# Reading a nanobody interface on a LecA/PA-IL family lectin

The starting design is a 117-residue nanobody (VHH) that sits mainly against loops of its target, a LecA/PA-IL family lectin from the Brucella/Ochrobactrum group. All structures and binding changes here come from a computational model that evaluates predicted interfaces; none is measured.

Target sequence: MDEQNSWTGLVPANKERGQTTGLQLRKGDFISVVASGYIRYGTKSRQISDPLSTIPSEIGDDPYYPIATARLTALIGNDGIRYPIGTGVLNWSVPTDGELRFLFRDSPGDYGDNHGAFEVTVQVQRRMIVTIIG

Starting design: QLQLVESGGGLVQAGGSLRLSCTASGSNQWMGWFRQGPGKEREFVAVIDTAFGRTYYVDSVKGRFTISRDNAKNTLYLQMNSLKSEDTAVYYCAAVRMTADEDETYWGKGTRVTVSS

Predicted complex (target, then binder):
């Protein structure tokens, strides 16, 4: 049993390049993710977030996206797309090949004073590979 | 650049229904509807994430409006039922593309909804 099908770890809020998991995904695999915890992204009392967002707030106030956007995001390989995981997803069909990474969503350059980490658990259901033997 | 094309606005009697549509020209991670009523600031109405289907609504439309998406057509819908005069506004489609480096927000031109008594 050498293929890794699960990961549990911390996703620190101050890692701008994200947290690697070692999970090598292929398009058509399915993943399920559960995430919890709180991080602080500033010094004010309202600058605390869960993986979705703890300031439920002012939907439409986010200069980048409505408050419903996820603070926990995922990257897969090098496709250049962040996927908004939030508190979790169930049986999500992986859209591309590559290593799964998690990234706290913040503006570039703003990670330095962030504190804390999300706890994240991933389960992978691998696609069935059919080889025709002739 | 991602482009958004809205349709479905119009004049409707109170208690009636309308369905708004918004077709996006490229991939995105969130789509939603905002509205701006006469003399008011633009306000959030509803949003859906495009990958997972999670939806969120402003309290004043819960139970009356339904946001949905057809992934094959890259088209966002807002089904508006039990319309009230307070729903009169220009409705804007919005989408967010989340790249490795930044979030990019795109807006449609808007479609007018007028609810008469």
């Amino acid at each position: 049993m050498d293929e890794q099908n699960s990961w549990t770890g911390l996703v620190p809020a101050n890692k701008e390049r994200g947290q690697t998991t070692g999970l090598q995904l292929r398009k058509g695999d399915f993943i399920s993710v559960v995430a919890s915890g709180y991080i602080r992204y500033g010094t004010k009392s309202r600058q605390i977030s869960d993986p979705l967002s703890t300031i439920p707030s002012e939907i439409g106030d986010d200069p980048y996206y409505p408050i419903a956007t996820a603070r926990l995001t995922a990257l897969i390989g090098n496709d250049g797309i962040r996927y908004p995981i939030g508190t979790g997803v169930l049986n999500w069909s992986v859209p591309t090949d590559g290593e799964l990474r998690f990234l706290f969503r913040d503006s570039p350059g703003d990670y330095g004073d962030n504190h804390g980490a999300f706890e994240v658990t991933v389960q992978v259901q691998r696609r069935m590979i059919v080889t025709i033997i002739g | 650049q991602l482009q958004l094309v809205e349709s479905g606005g119009g004049l409707v009697q109170a208690g009636g229904s309308l369905r708004l549509s918004c077709t996006a020209s490229g991939s995105n991670q969130w789509m939603g509807w905002f509205r701006q009523g006469p003399g008011k600031e633009r306000e959030f109405v509803a949003v859906i994430d495009t990958a997972f289907g999670r939806t969120y609504y402003v309290d004043s439309v819960k139970g009356r409006f339904t946001i949905s998406r057809d992934n094959a057509k890259n088209t966002l819908y807002l089904q508006m039922n039990s319309l009230k005069s307070e729903d009169t506004a220009v409705y804007y489609c919005a989408a967010v593309r989340m790249t490795a480096d930044e979030d990019e927000t795109y807006w449609g031109k808007g479609t007018r909804v007028t609810v008469s008594s």

Numbering is sequential along each chain, without an antibody scheme.

Binder Q29, W30, F52 and M98 gather around target P84, while binder F34 rests on target P66. Binder R54 hydrogen-bonds to the target backbone at P84 and I85. The binder's CDR3 loop runs past target G80 and R82, making hydrogen bonds through its backbone, and its D103 forms salt bridges with target R82 and R105.

## 1. F52M

Binder F52 lies on a nonpolar patch of target P84, I85, V89 and W92. There is reason to expect that F52M makes binding neither stronger nor weaker. Methionine keeps target V89 and W92 but loses P84 and I85, suggesting that a flexible nonpolar chain can stand in for the ring. The starting design remains the best so far.

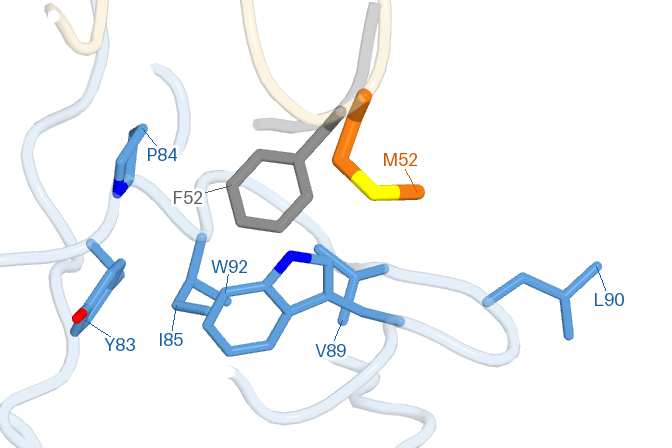
F52M near target P84, I85, V89 and W92, with the old side chain gray, the new one orange and target residues blue. In every panel, a dashed line is a polar contact in that particular model; some don't hold up in repeat predictions, and the text doesn't count them.

## 2. M98F

Consider M98F, at a methionine that touches target R82, P84 and R105 and pairs its backbone with that of R82. Relative to the best design so far, predicted affinity is lowered. The mutant cannot be placed reliably, but a rigid ring may fit poorly where methionine can bend.

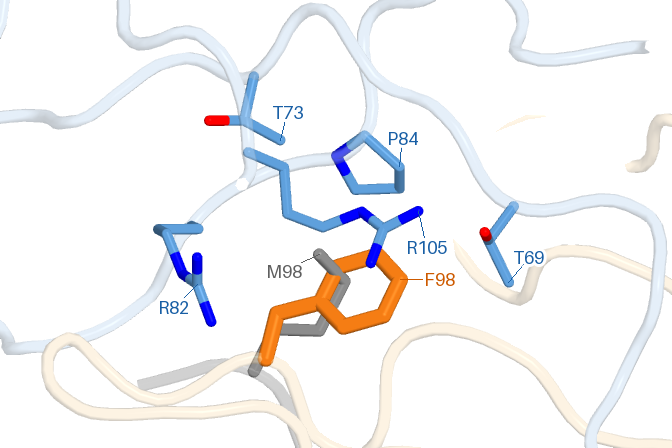
M98F beside target R82, P84 and R105.

## 3. R54M

Binder R54 donates hydrogen bonds to the backbone of target P84 and I85. Owing to R54M, the modelled complex weakens greatly. Its geometry is uncertain, though methionine's side chain cannot donate hydrogen bonds, which probably explains the loss.

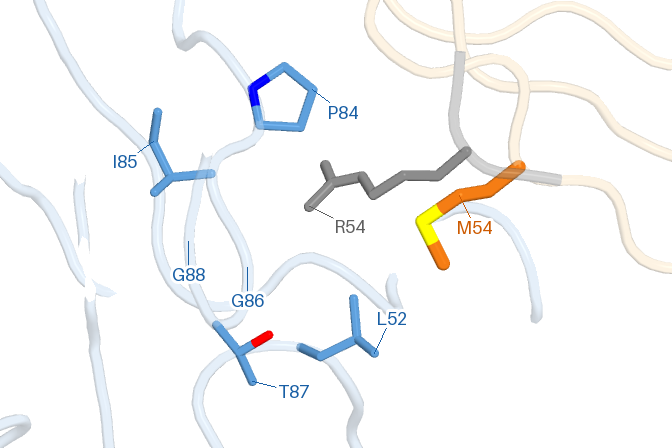
R54M near target L52, P84, I85 and G88.

## 4. D103Q

Binder D103 pairs its negative charge with target R82 and R105. D103Q is expected to make binding weaker. No dependable pose emerges. Glutamine is polar but neutral, so the missing charge is a likely cause.

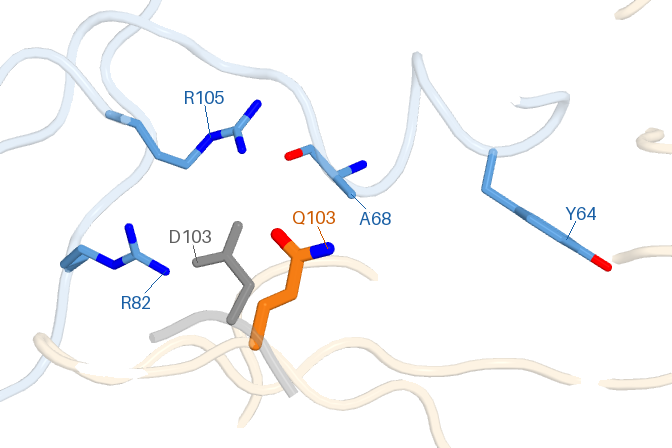
D103Q with target Y64, A68, R82 and R105.

## 5. F52W

Consider F52W, which enlarges the ring lying against target P84, I85, V89 and W92. Predicted affinity falls below that of the best design so far. The new contacts are unresolved; since methionine is tolerated, tryptophan may simply be too bulky.

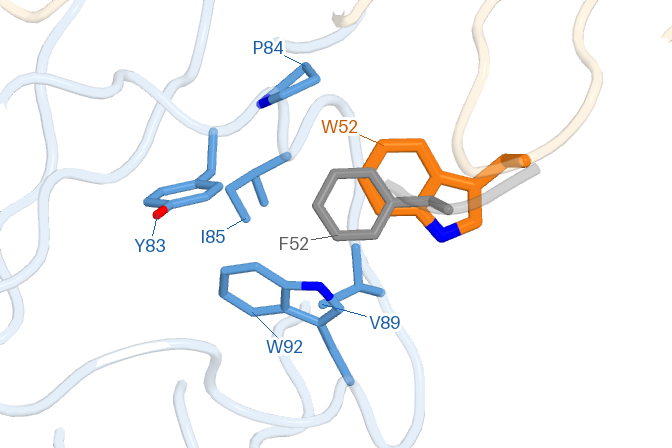
F52W among target P84, I85, V89 and W92.

## 6. D103Y

Tyrosine now replaces the binder aspartate that bridges target R82 and R105. With D103Y, the complex is predicted to weaken. The ring has no trustworthy placement. Aromatic rings can stack against arginine, but that apparently does not make up for the salt bridges.

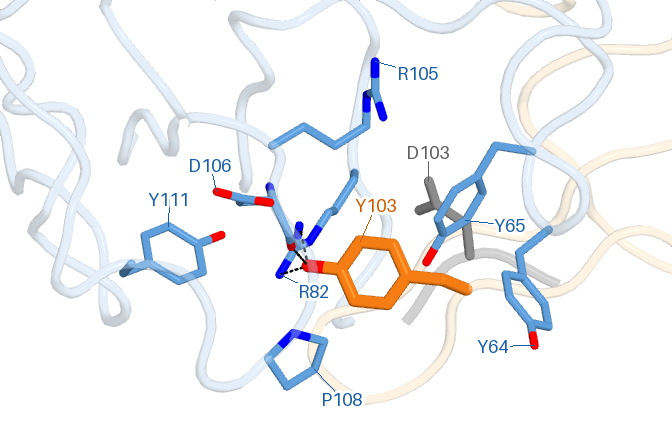
D103Y near target Y64, Y65, R82 and R105.

## 7. D103W

Tryptophan is next at the aspartate facing target R82 and R105. There is reason to expect that D103W makes binding weaker. The pose is again uncertain, but glutamine, tyrosine and tryptophan are all neutral and larger than aspartate, so charge, compactness or both probably matter. Binder D103 stays.

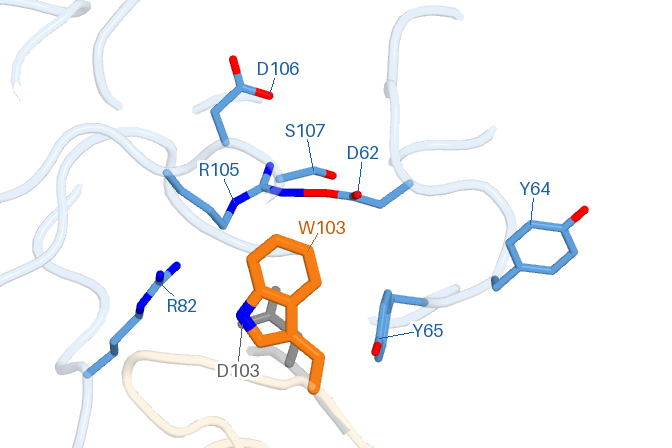
D103W near target Y64, R82, R105 and D106.

## 8. F52R

Consider F52R, which puts a charge where phenylalanine meets target P84, I85, V89 and W92. Computed affinity is lower than for the best design so far. The model cannot settle where arginine goes, but drawing a charged group out of water onto a nonpolar patch is probably costly.

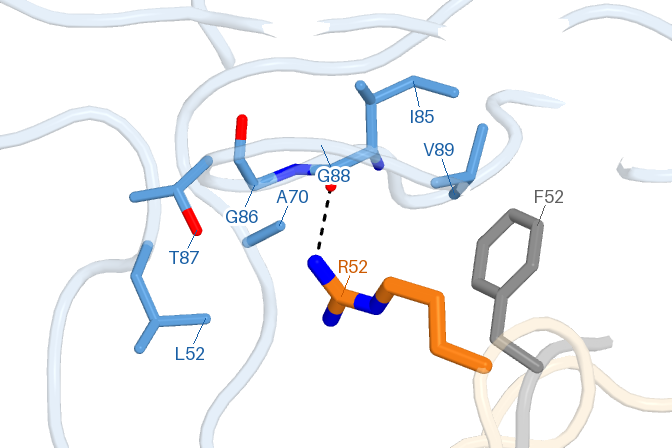
F52R with target L52, I85, G88 and V89.

## 9. D101M

Binder D101 only grazes target R82 and P108. After D101M, the modelled complex holds about as before. Methionine is just as peripheral, so this aspartate seems to contribute little despite having an arginine nearby. The substitution is not kept.

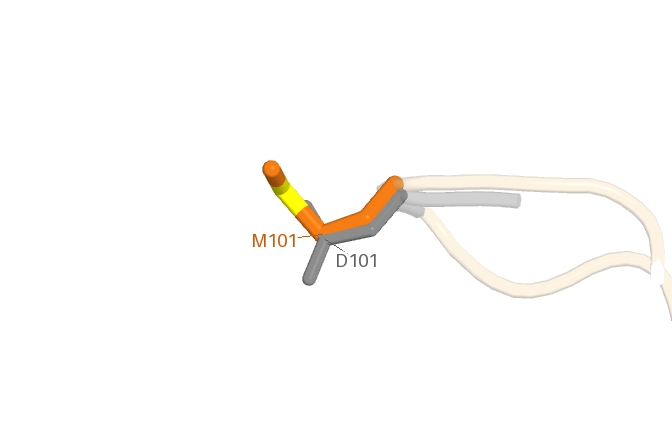
D101M, with no target residue close enough to be drawn.

## 10. E102D

Binder E102 hydrogen-bonds to target R82 through its own backbone. E102D is expected to leave binding about the same. The bond persists, presumably because shortening the side chain leaves the backbone available. The starting design is still the best so far.

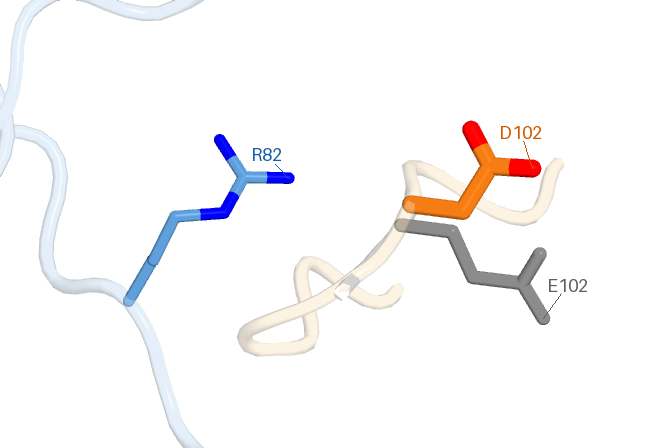
E102D beside target R82.

## 11. W30P

Consider W30P, at a tryptophan resting against target A68, T69 and P84. Relative to the best design so far, predicted affinity drops. No reliable structure shows why, but proline offers far less packing surface and may distort the binder's backbone.

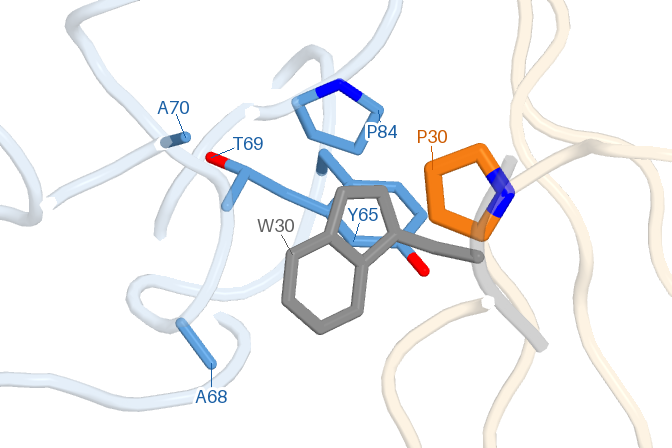
W30P laid onto the earlier design's pose, near target A68, T69 and P84.

## 12. A51V

Binder A51 makes only glancing contact with target W92. Owing to A51V, the modelled complex strengthens. Valine presses against target P84 and W92, and elsewhere binder F34 gains contact with target I67. The added methyl groups probably fill space that alanine leaves open on the nonpolar patch. A51V is carried forward into the best design so far.

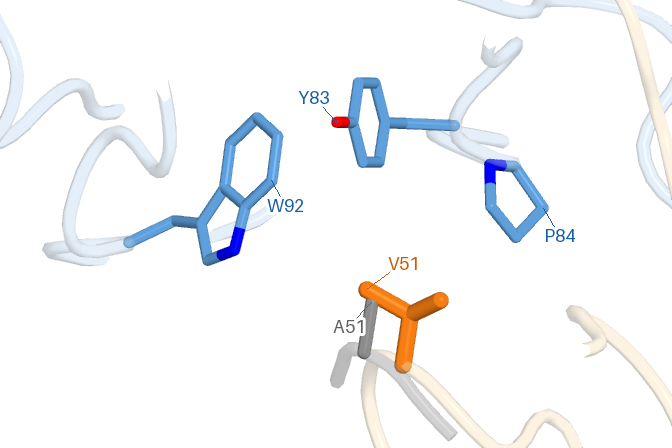
A51V with target Y83, P84 and W92.

## 13. W30Y

In the design carrying A51V, binder W30 touches target T69 and P84. There is reason to expect that W30Y makes binding stronger. Tyrosine keeps those contacts, adds target I67 and hydrogen-bonds to the backbone of target A70. Elsewhere, binder T105 meets target P66, while binder E102 loses its backbone bond to target R82.

The likely advantage is that tyrosine combines a packing surface with a hydroxyl placed to reach the target loop's backbone. W30Y joins A51V in the best design so far.

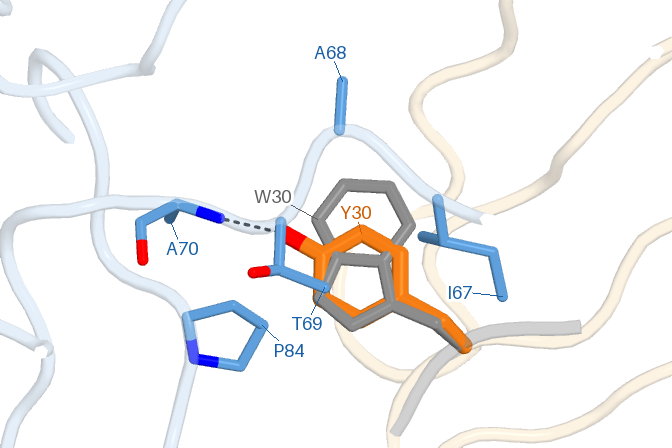
W30Y among target I67, T69, A70 and P84.

## 14. Y30E

Consider Y30E, which replaces the ring that touches target I67, T69 and P84 and bonds to A70. Relative to the best design so far, predicted affinity is neither raised nor lowered.

Glutamate gives up target P84 and A70 but still lies against I67 and T69. It hydrogen-bonds to both the backbone and side chain of target T69 and forms a salt bridge with target R105. Binder V47 and D49 also gain contact with target T69, and binder M98 with target R105. The new interactions plausibly offset the lost ones, letting very different side chains serve one site. Binder Y30 is retained.

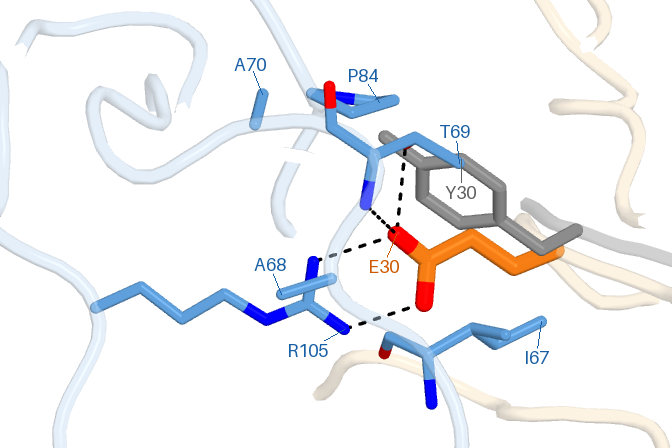
Y30E among target I67, T69, P84 and R105.

## 15. E102W

In the best design so far, binder E102 only brushes target R82. With E102W, the complex is predicted to stay much as before. Tryptophan likewise makes little contact, suggesting that this side chain lies largely outside the interface, as the tolerance of E102D also implies. The substitution is not kept.

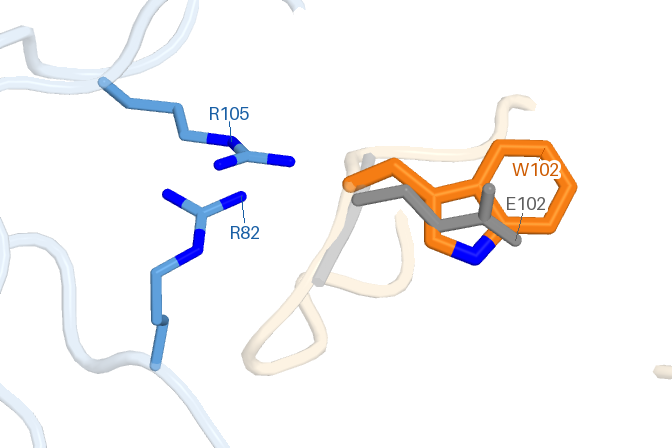
E102W near target R82 and R105.

## The overall best design

The best design carries W30Y/A51V. Its predicted binding is far better than that of the start, and its interface is modelled with moderate confidence.

Final sequence: QLQLVESGGGLVQAGGSLRLSCTASGSNQYMGWFRQGPGKEREFVAVIDTVFGRTYYVDSVKGRFTISRDNAKNTLYLQMNSLKSEDTAVYYCAAVRMTADEDETYWGKGTRVTVSS

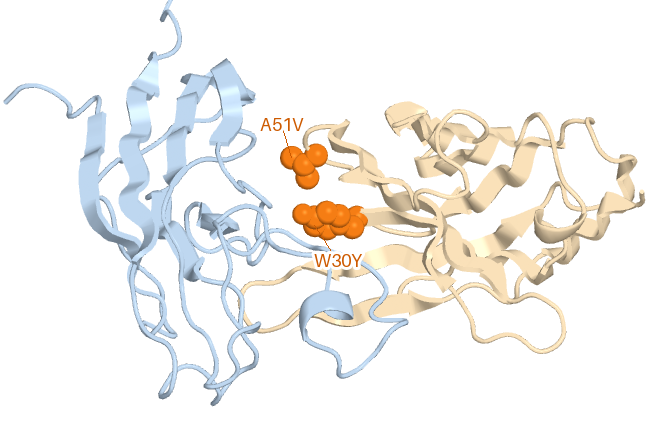
The whole final complex, with the target pale blue, the binder pale orange and the W30Y/A51V side chains as orange spheres.

## What this target wants from a binder

The predictions favor moderately sized nonpolar side chains over the target patch of P84, I85, V89 and W92: valine rather than alanine at binder position 51, and phenylalanine or methionine at 52. At binder position 30, they favor a side chain that both packs and hydrogen-bonds along the target's I67–A70 loop, as tyrosine and glutamate do.

They also favor keeping the polar anchors: binder R54 against the target backbone at P84, I85 and, in the final model, G88, and the small, acidic binder D103, which retains its salt bridge to target R82. Flexible binder M98 suits the space beside target R82 and P84, while binder positions 101 and 102 seem indifferent to the substitutions tried.

On the binder, the predictions argue against proline at 30, tryptophan or arginine at 52, phenylalanine at 98 and larger neutral residues at 103. Above all, they argue against giving up the hydrogen-bonding arginine at 54.